Target, a DUF3006 domain-containing protein from Halobacteria: MSDGTYTATVDRIEEGIAVCLLESEGEVIDERRLDAGELPDDCGEGTVLEIELRNDEVVALTPDRGESERRRERAQSRFDRLSRRPDEER

Starting binder, a 115-residue nanobody: QVQLVESGGALVQPGGSLRLSCAASGFTLSFRSSRWYRQAPGKEREWVAGMRGIGGKISYEDSVKGRFTISRDDARNTVYLQMNSLKPEDTAVYYCNVFSNREYWGQGTQVTVSS

Co-folded model of the target and the binder:
């Protein structure tokens, strides 16, 4: 992978390993397996990180809390539309 | 190709000091999490100390805080555990653990604290 900063999602955390999926233009283009202990505070499964690569190594992790929240809000809005009960106003 | 070799384990009296070394080959320790674990006879392996590869945050298990110090020498590609004020309950095989794409373990070095 070229040096640079990539958007990534914490796909899963299993047995101390965080599997992060690197994204470009909405597509997963690569994967990194990190020690879960390296994750920033409050960055669990489904959260978004910016990952810096240098010589194909992860050298920095920064939480993207704004993007994590936007993705969570979009998912909740869809869930609310599909699950709304019409009878609460009777 | 990746190898971790611990050394420095010995028999020491209570109150004594030891420095353990974990020399890495096949990758550099920079930006990789390093940890020390120990396993006493008949017990589960337990975490002792760790150093995050990114940012370098250091943490210790409560019973060793103030007595043990983890450090790293990037020029020697080696992580250390300085152990002071040793107690009989510190007797164990000590293992180096480094994460690089997956976990790697050394073979262990025996520390015995006895009169």
């Amino acid at each position: 992978m070229s040096d640079g900063t990539y958007t990534a999602t914490v796909d899963r955390i299993e047995e101390g390993i965080a599997v992060c999926l690197l994204e470009s233009e909405g597509e997963v283009i690569d994967e990194r397996r990190l020690d879960a202990g390296e994750l920033p505070d409050d960055c669990g499964e489904g959260t978004v990180l910016e990952i810096e690569l240098r010589n194909d190594e992860v050298v920095a992790l920064t939480p993207d809390r704004g993007e994590s929240e936007r993705r969570r809000e979009r998912a909740q809005s869809r869930f609310d539309r599909l699950s709304r009960r019409p009878d609460e106003e009777r | 190709q990746v190898q971790l070799v611990e050394s420095g384990g010995a028999l020491v009296q209570p109150g004594g000091s030891l420095r353990l070394s974990c020399a890495a080959s096949g990758f550099t320790l920079s930006f990789r999490s390093s940890r020390w674990y120990r396993q006493a006879p008949g017990k589960e392996r337990e975490w002792v100390a760790g150093m995050r590869g990114i940012g370098g945050k250091i943490s210790y298990e409560d019973s060793v805080k103030g007595r043990f110090t983890i450090s790293r020498d990037d020029a020697r590609n080696t992580v250390y555990l300085q152990m002071n004020s040793l107690k009989p309950e510190d007797t164990a095989v000590y293992y180096c653990n480094v994460f690089s794409n997956r976990e790697y373990w050394g073979q262990g070095t025996q520390v015995t604290v006895s009169s």

The site was a largely acidic patch, where target D35 ended a strand leading to helical G37 and E38, with strand residues E57 to L61 nearby. Binder R32 and R35 formed salt bridges with target E57 and D35, respectively, while binder F31, I54 and F99 supplied hydrophobic packing. Numbering is sequential along each chain, not by an antibody scheme.

All structures and binding effects here came from a prediction model, not from bench experiments. Each step mutated the best binder so far, which I call the baseline.

Step 1, R35H+G53R, ranked worse than the start. The model could not place the binder reliably. Binder R35 in CDR1 had paired with target D35, and the backbone of G53 in CDR2 had hydrogen-bonded to target E38. Histidine is shorter and mostly uncharged, while arginine may have crowded the loop.

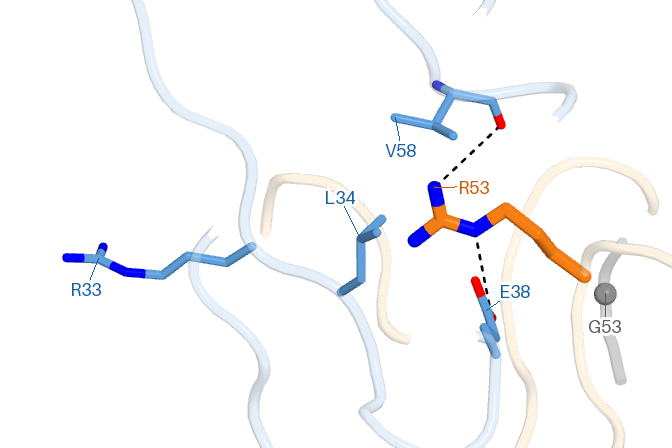
G53R near target R33, L34, E38 and V58, with the old side chain gray, the new one orange and target residues blue. In every panel, a dashed line is a polar contact in that particular model; the text goes by what most predictions agree on, which may be fewer bonds.

Step 2, I54T+F99G, was predicted to be deleterious, and left no dependable pose. Binder I54 had rested against target E38 and V58 to L61, and F99 in CDR3 against target I17, L34 and D35. Both mutations removed hydrophobic surface, so either could have been responsible.

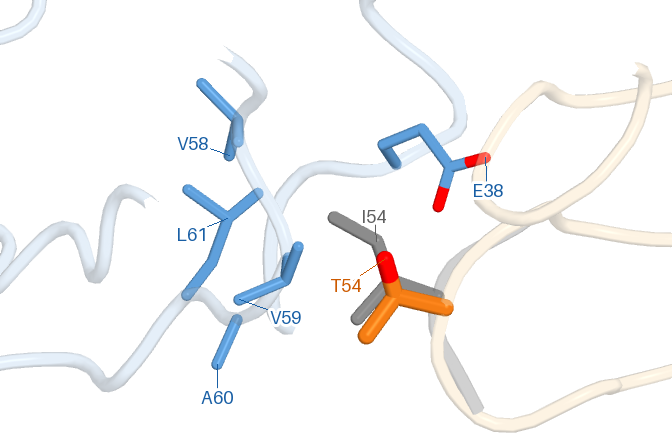
I54T overlaid on the earlier pose, with target E38 and V58 to L61.

With R35K+N101Q in step 3, predicted binding was stronger, and this became the baseline. Lysine kept the salt bridge to target D35. Glutamine, one carbon longer than asparagine, brushed target R32 as well as R33. Such small contact changes did not clearly explain the gain.

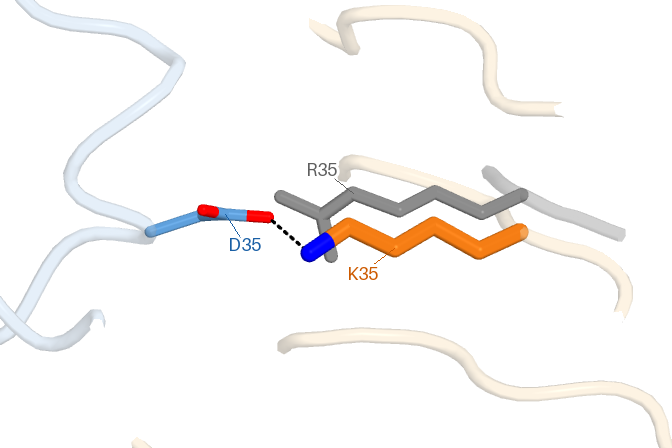
R35K beside target D35.

Step 4, K35T+I54V, ranked far worse. No convincing complex emerged. Threonine could not replace lysine's salt bridge to target D35, and valine offered less surface to the V58 to L61 strand. Lost charge, reduced packing or both may have mattered.

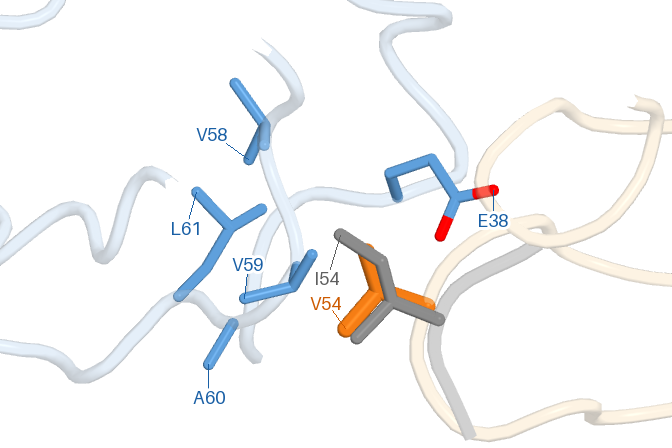
I54V superimposed on the earlier pose, with target E38 and V58 to L61.

Step 5, S33T+G55N, was predicted to be highly advantageous and was carried forward. Binder T33 still packed against target D35 and hydrogen-bonded to E38, though serine's bond to D35 was gone. G55 had made no lasting contact, whereas N55 hydrogen-bonded to the backbone of target G37 and E38, and reached E38 through its own backbone too.

Binder R52 traded its bond to the target G37 backbone for packing there and a salt bridge to D35. Binder K57 paired with target D41, while F99 left D35. The new network around N55 plausibly drove the gain, though T33 may have contributed.

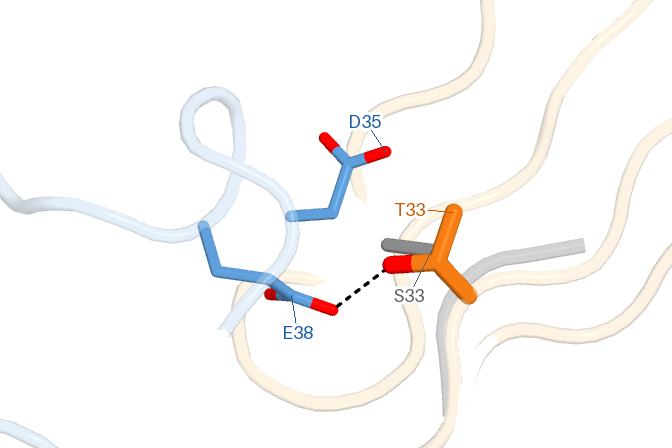
S33T with target D35 and E38.

For G53N+Q101Y in step 6, predicted affinity was much lower. The binding mode became uncertain. In the baseline, binder Q101 packed against target R32 and R33 and hydrogen-bonded to the R33 backbone, an arrangement a bulky ring might disrupt. Replacing G53 could also have strained the loop beside target E38.

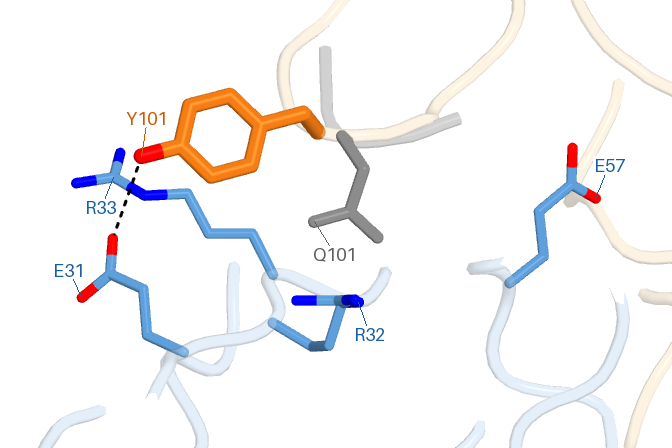
Q101Y with target E31, R32, R33 and E57.

Step 7, R52Q+G56R, was predicted to be beneficial and gave a new baseline. Binder Q52 replaced the salt bridge to target D35 with a hydrogen bond and stayed against G37 and E38. R56 found no stable partner, so the contacts did not account for the improvement. It did preserve the binder's net charge, which may have helped against an acidic target.

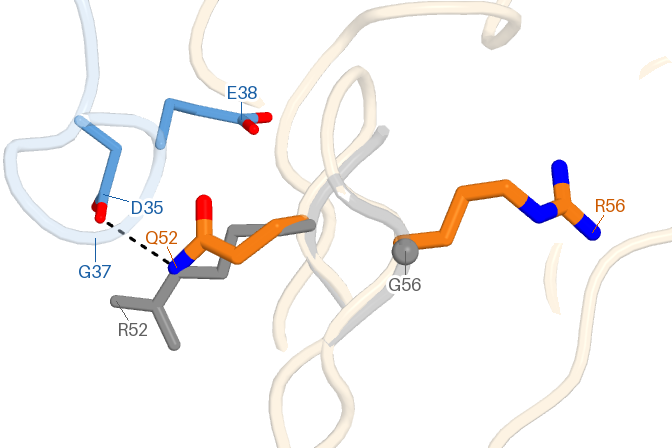
R52Q+G56R with target D35, G37 and E38.

Step 8, Q52K+Q101E, ranked worse. Binder K52 formed a salt bridge with target D35 but stopped packing against E38. E101 only grazed target R32 and R33, despite their opposite charge, and lost the backbone bond, which needs no charge at all. Binder F99 regained target D35, while I54 lost V59. Added charges apparently did not make up for a looser fit.

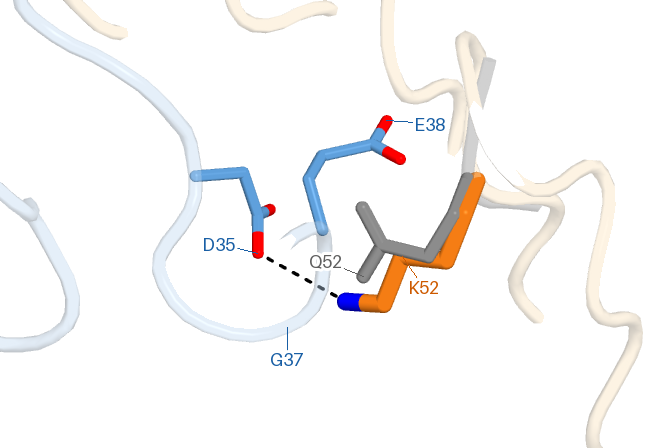
Q52K with target D35, G37 and E38.

Predicted binding was far weaker with N55Y+F99V in step 9. Binder Y55 bonded to the backbone of target L61 instead of G37 and E38. V99 kept target I17 and L34 but exchanged R33 for D35. The binder's K57 salt bridge also disappeared, as did I54's contact with target A60 and Q101's with target R32. Losing the N55 network may have loosened its neighbors.

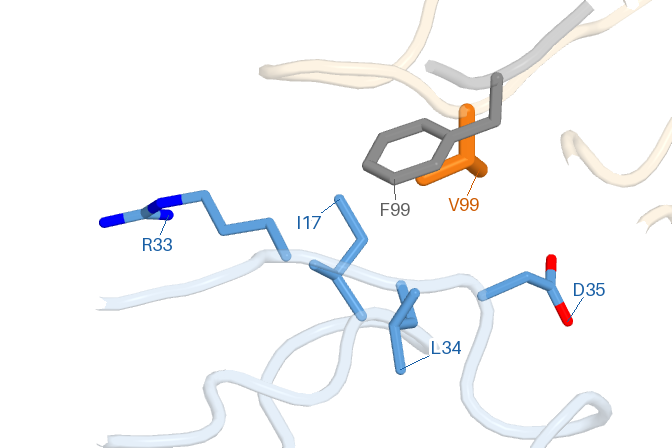
F99V with target I17, R33, L34 and D35.

Step 10, Q52N+Q101H, was predicted to be damaging. Binder N52 still lay against target G37 and E38 but no longer bonded to D35, probably for lack of reach. H101 kept only a faint contact with target R33, and binder I54 again lost target V59.

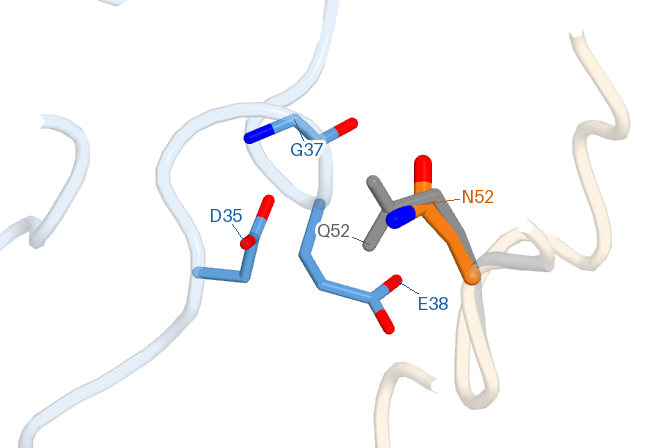
Q52N with target D35, G37 and E38.

Q52R+Q101N in step 11 restored two starting residues and ranked worse. Binder R52 recovered its salt bridge to target D35 and kept its packing, but N101 scarcely reached target R33, and I54 slipped off target V59. Steps 8, 10 and 11 all lost Q101's contacts, making that a plausible shared cause, although each also replaced Q52.

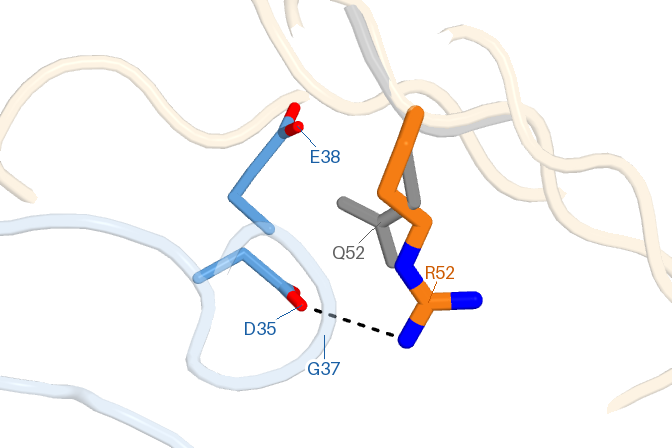
Q52R with target D35, G37 and E38.

Step 12, N55Q+F99Y, was predicted to be strongly deleterious, conservative as both mutations were. Binder Y99 packed against target I17, R33 and L34, as phenylalanine had. Q55 held target E38 but lost G37, while binder Q52 switched its bond from target D35 to the G37 backbone, and K57 parted from target D41. This suggested that asparagine's length mattered, though a cost from tyrosine's hydroxyl could not be excluded.

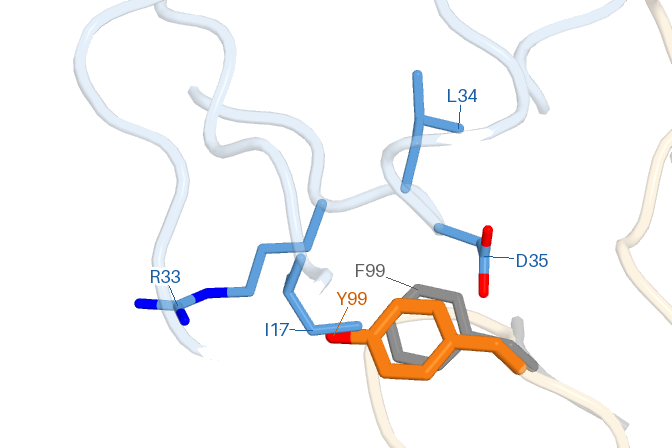
F99Y with target I17, R33, L34 and D35.

In step 13, T33N+Q52S, predicted affinity was far lower. The model settled on no trustworthy pose. Binder T33 and Q52 had both contacted target D35 and E38. Asparagine changed the shape of one support, and serine was probably too short to stand in for the other.

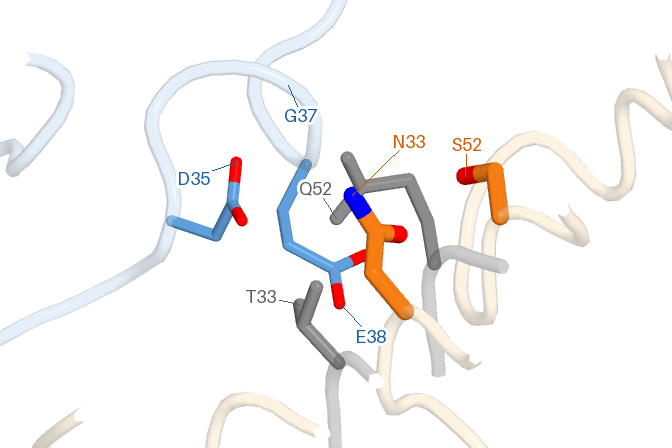
T33N+Q52S with target D35, G37 and E38.

Step 14, T33K+Q52G, ranked worse. Binder K33 formed a salt bridge with target D35 and bonded to the R90 backbone, but gave up threonine's bond to E38. G52 hardly met target E38, and N55 lost its bond to that residue's backbone, although F99 regained target D35. The weakened hold on E38 may have outweighed these additions.

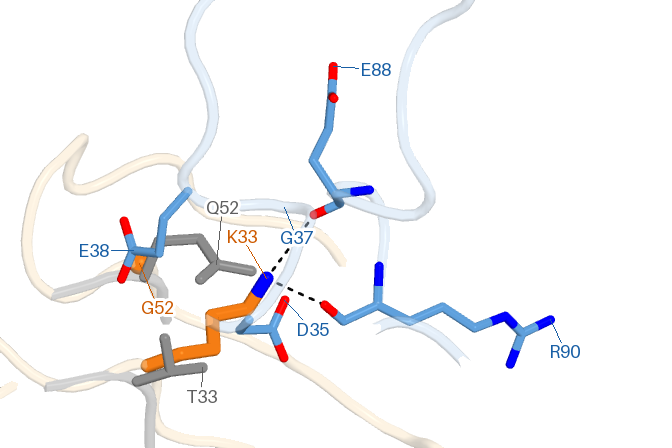
T33K+Q52G with target D35, G37, E38, E88 and R90.

Step 15, F31V+K35L, was predicted to be severely damaging. The binder docked differently. F31 had packed on target V59 and K35 had paired with D35, but now V31 grazed target E45 and L35 lay against F79 and L82. Removing an aromatic contact and a charge together probably destabilized the original pose.

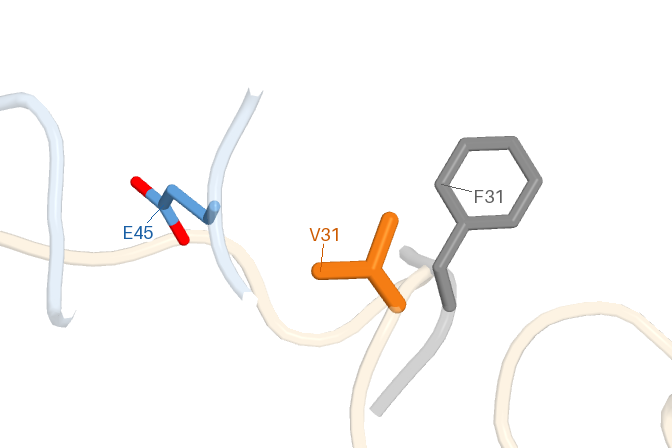
F31V near target E45, with the old binder overlaid on the new pose.

With T33N+Q52R in step 16, predicted binding was much weaker. The placement was again unreliable, so the baseline's contacts from these positions to target D35 and E38 could not be followed. R52 had been compatible with a defined pose before, whereas both N33 variants lacked one, making asparagine the likelier cause.

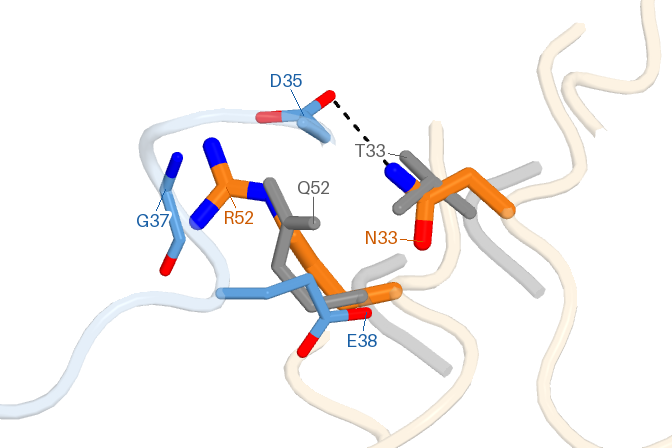
T33N+Q52R with target D35, G37 and E38.

The best design overall came from step 7 and carried S33T+R35K+R52Q+G55N+G56R+N101Q. It ranked far better than the start, with moderate confidence in its predicted interface.

Final binder: QVQLVESGGALVQPGGSLRLSCAASGFTLSFRTSKWYRQAPGKEREWVAGMQGINRKISYEDSVKGRFTISRDDARNTVYLQMNSLKPEDTAVYYCNVFSQREYWGQGTQVTVSS

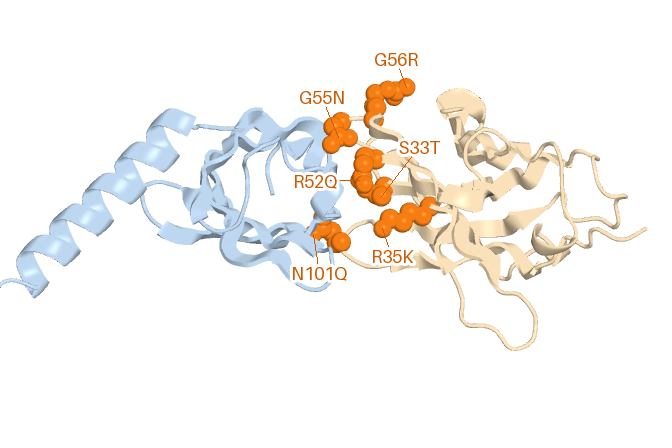
The whole final complex, with the target pale blue, the binder pale orange and side chains that differ from the start as orange spheres.

Mutations always came in pairs, so preferences at single positions remain inferences. The predictions favored a positive side chain at binder position 35, facing target D35, with binder R32 and K57 pairing with target E57 and D41. Around target D35, G37 and E38, they favored neutral hydrogen bonders of the appropriate length, namely T33, Q52 and N55, with glycine kept at 53. Binder R56 came along without a clear contact role.

Hydrophobic packing came from binder F31 and I54 against the target strand around V59, and from F99 against target I17, R33 and L34. Binder Q101 appeared to suit the backbone of target R33. The predictions argued against shrinking those hydrophobic residues, removing the charge at 35, placing asparagine at 33, enlarging 53 or N55, or giving up fitted hydrogen bonds in exchange for an extra salt bridge.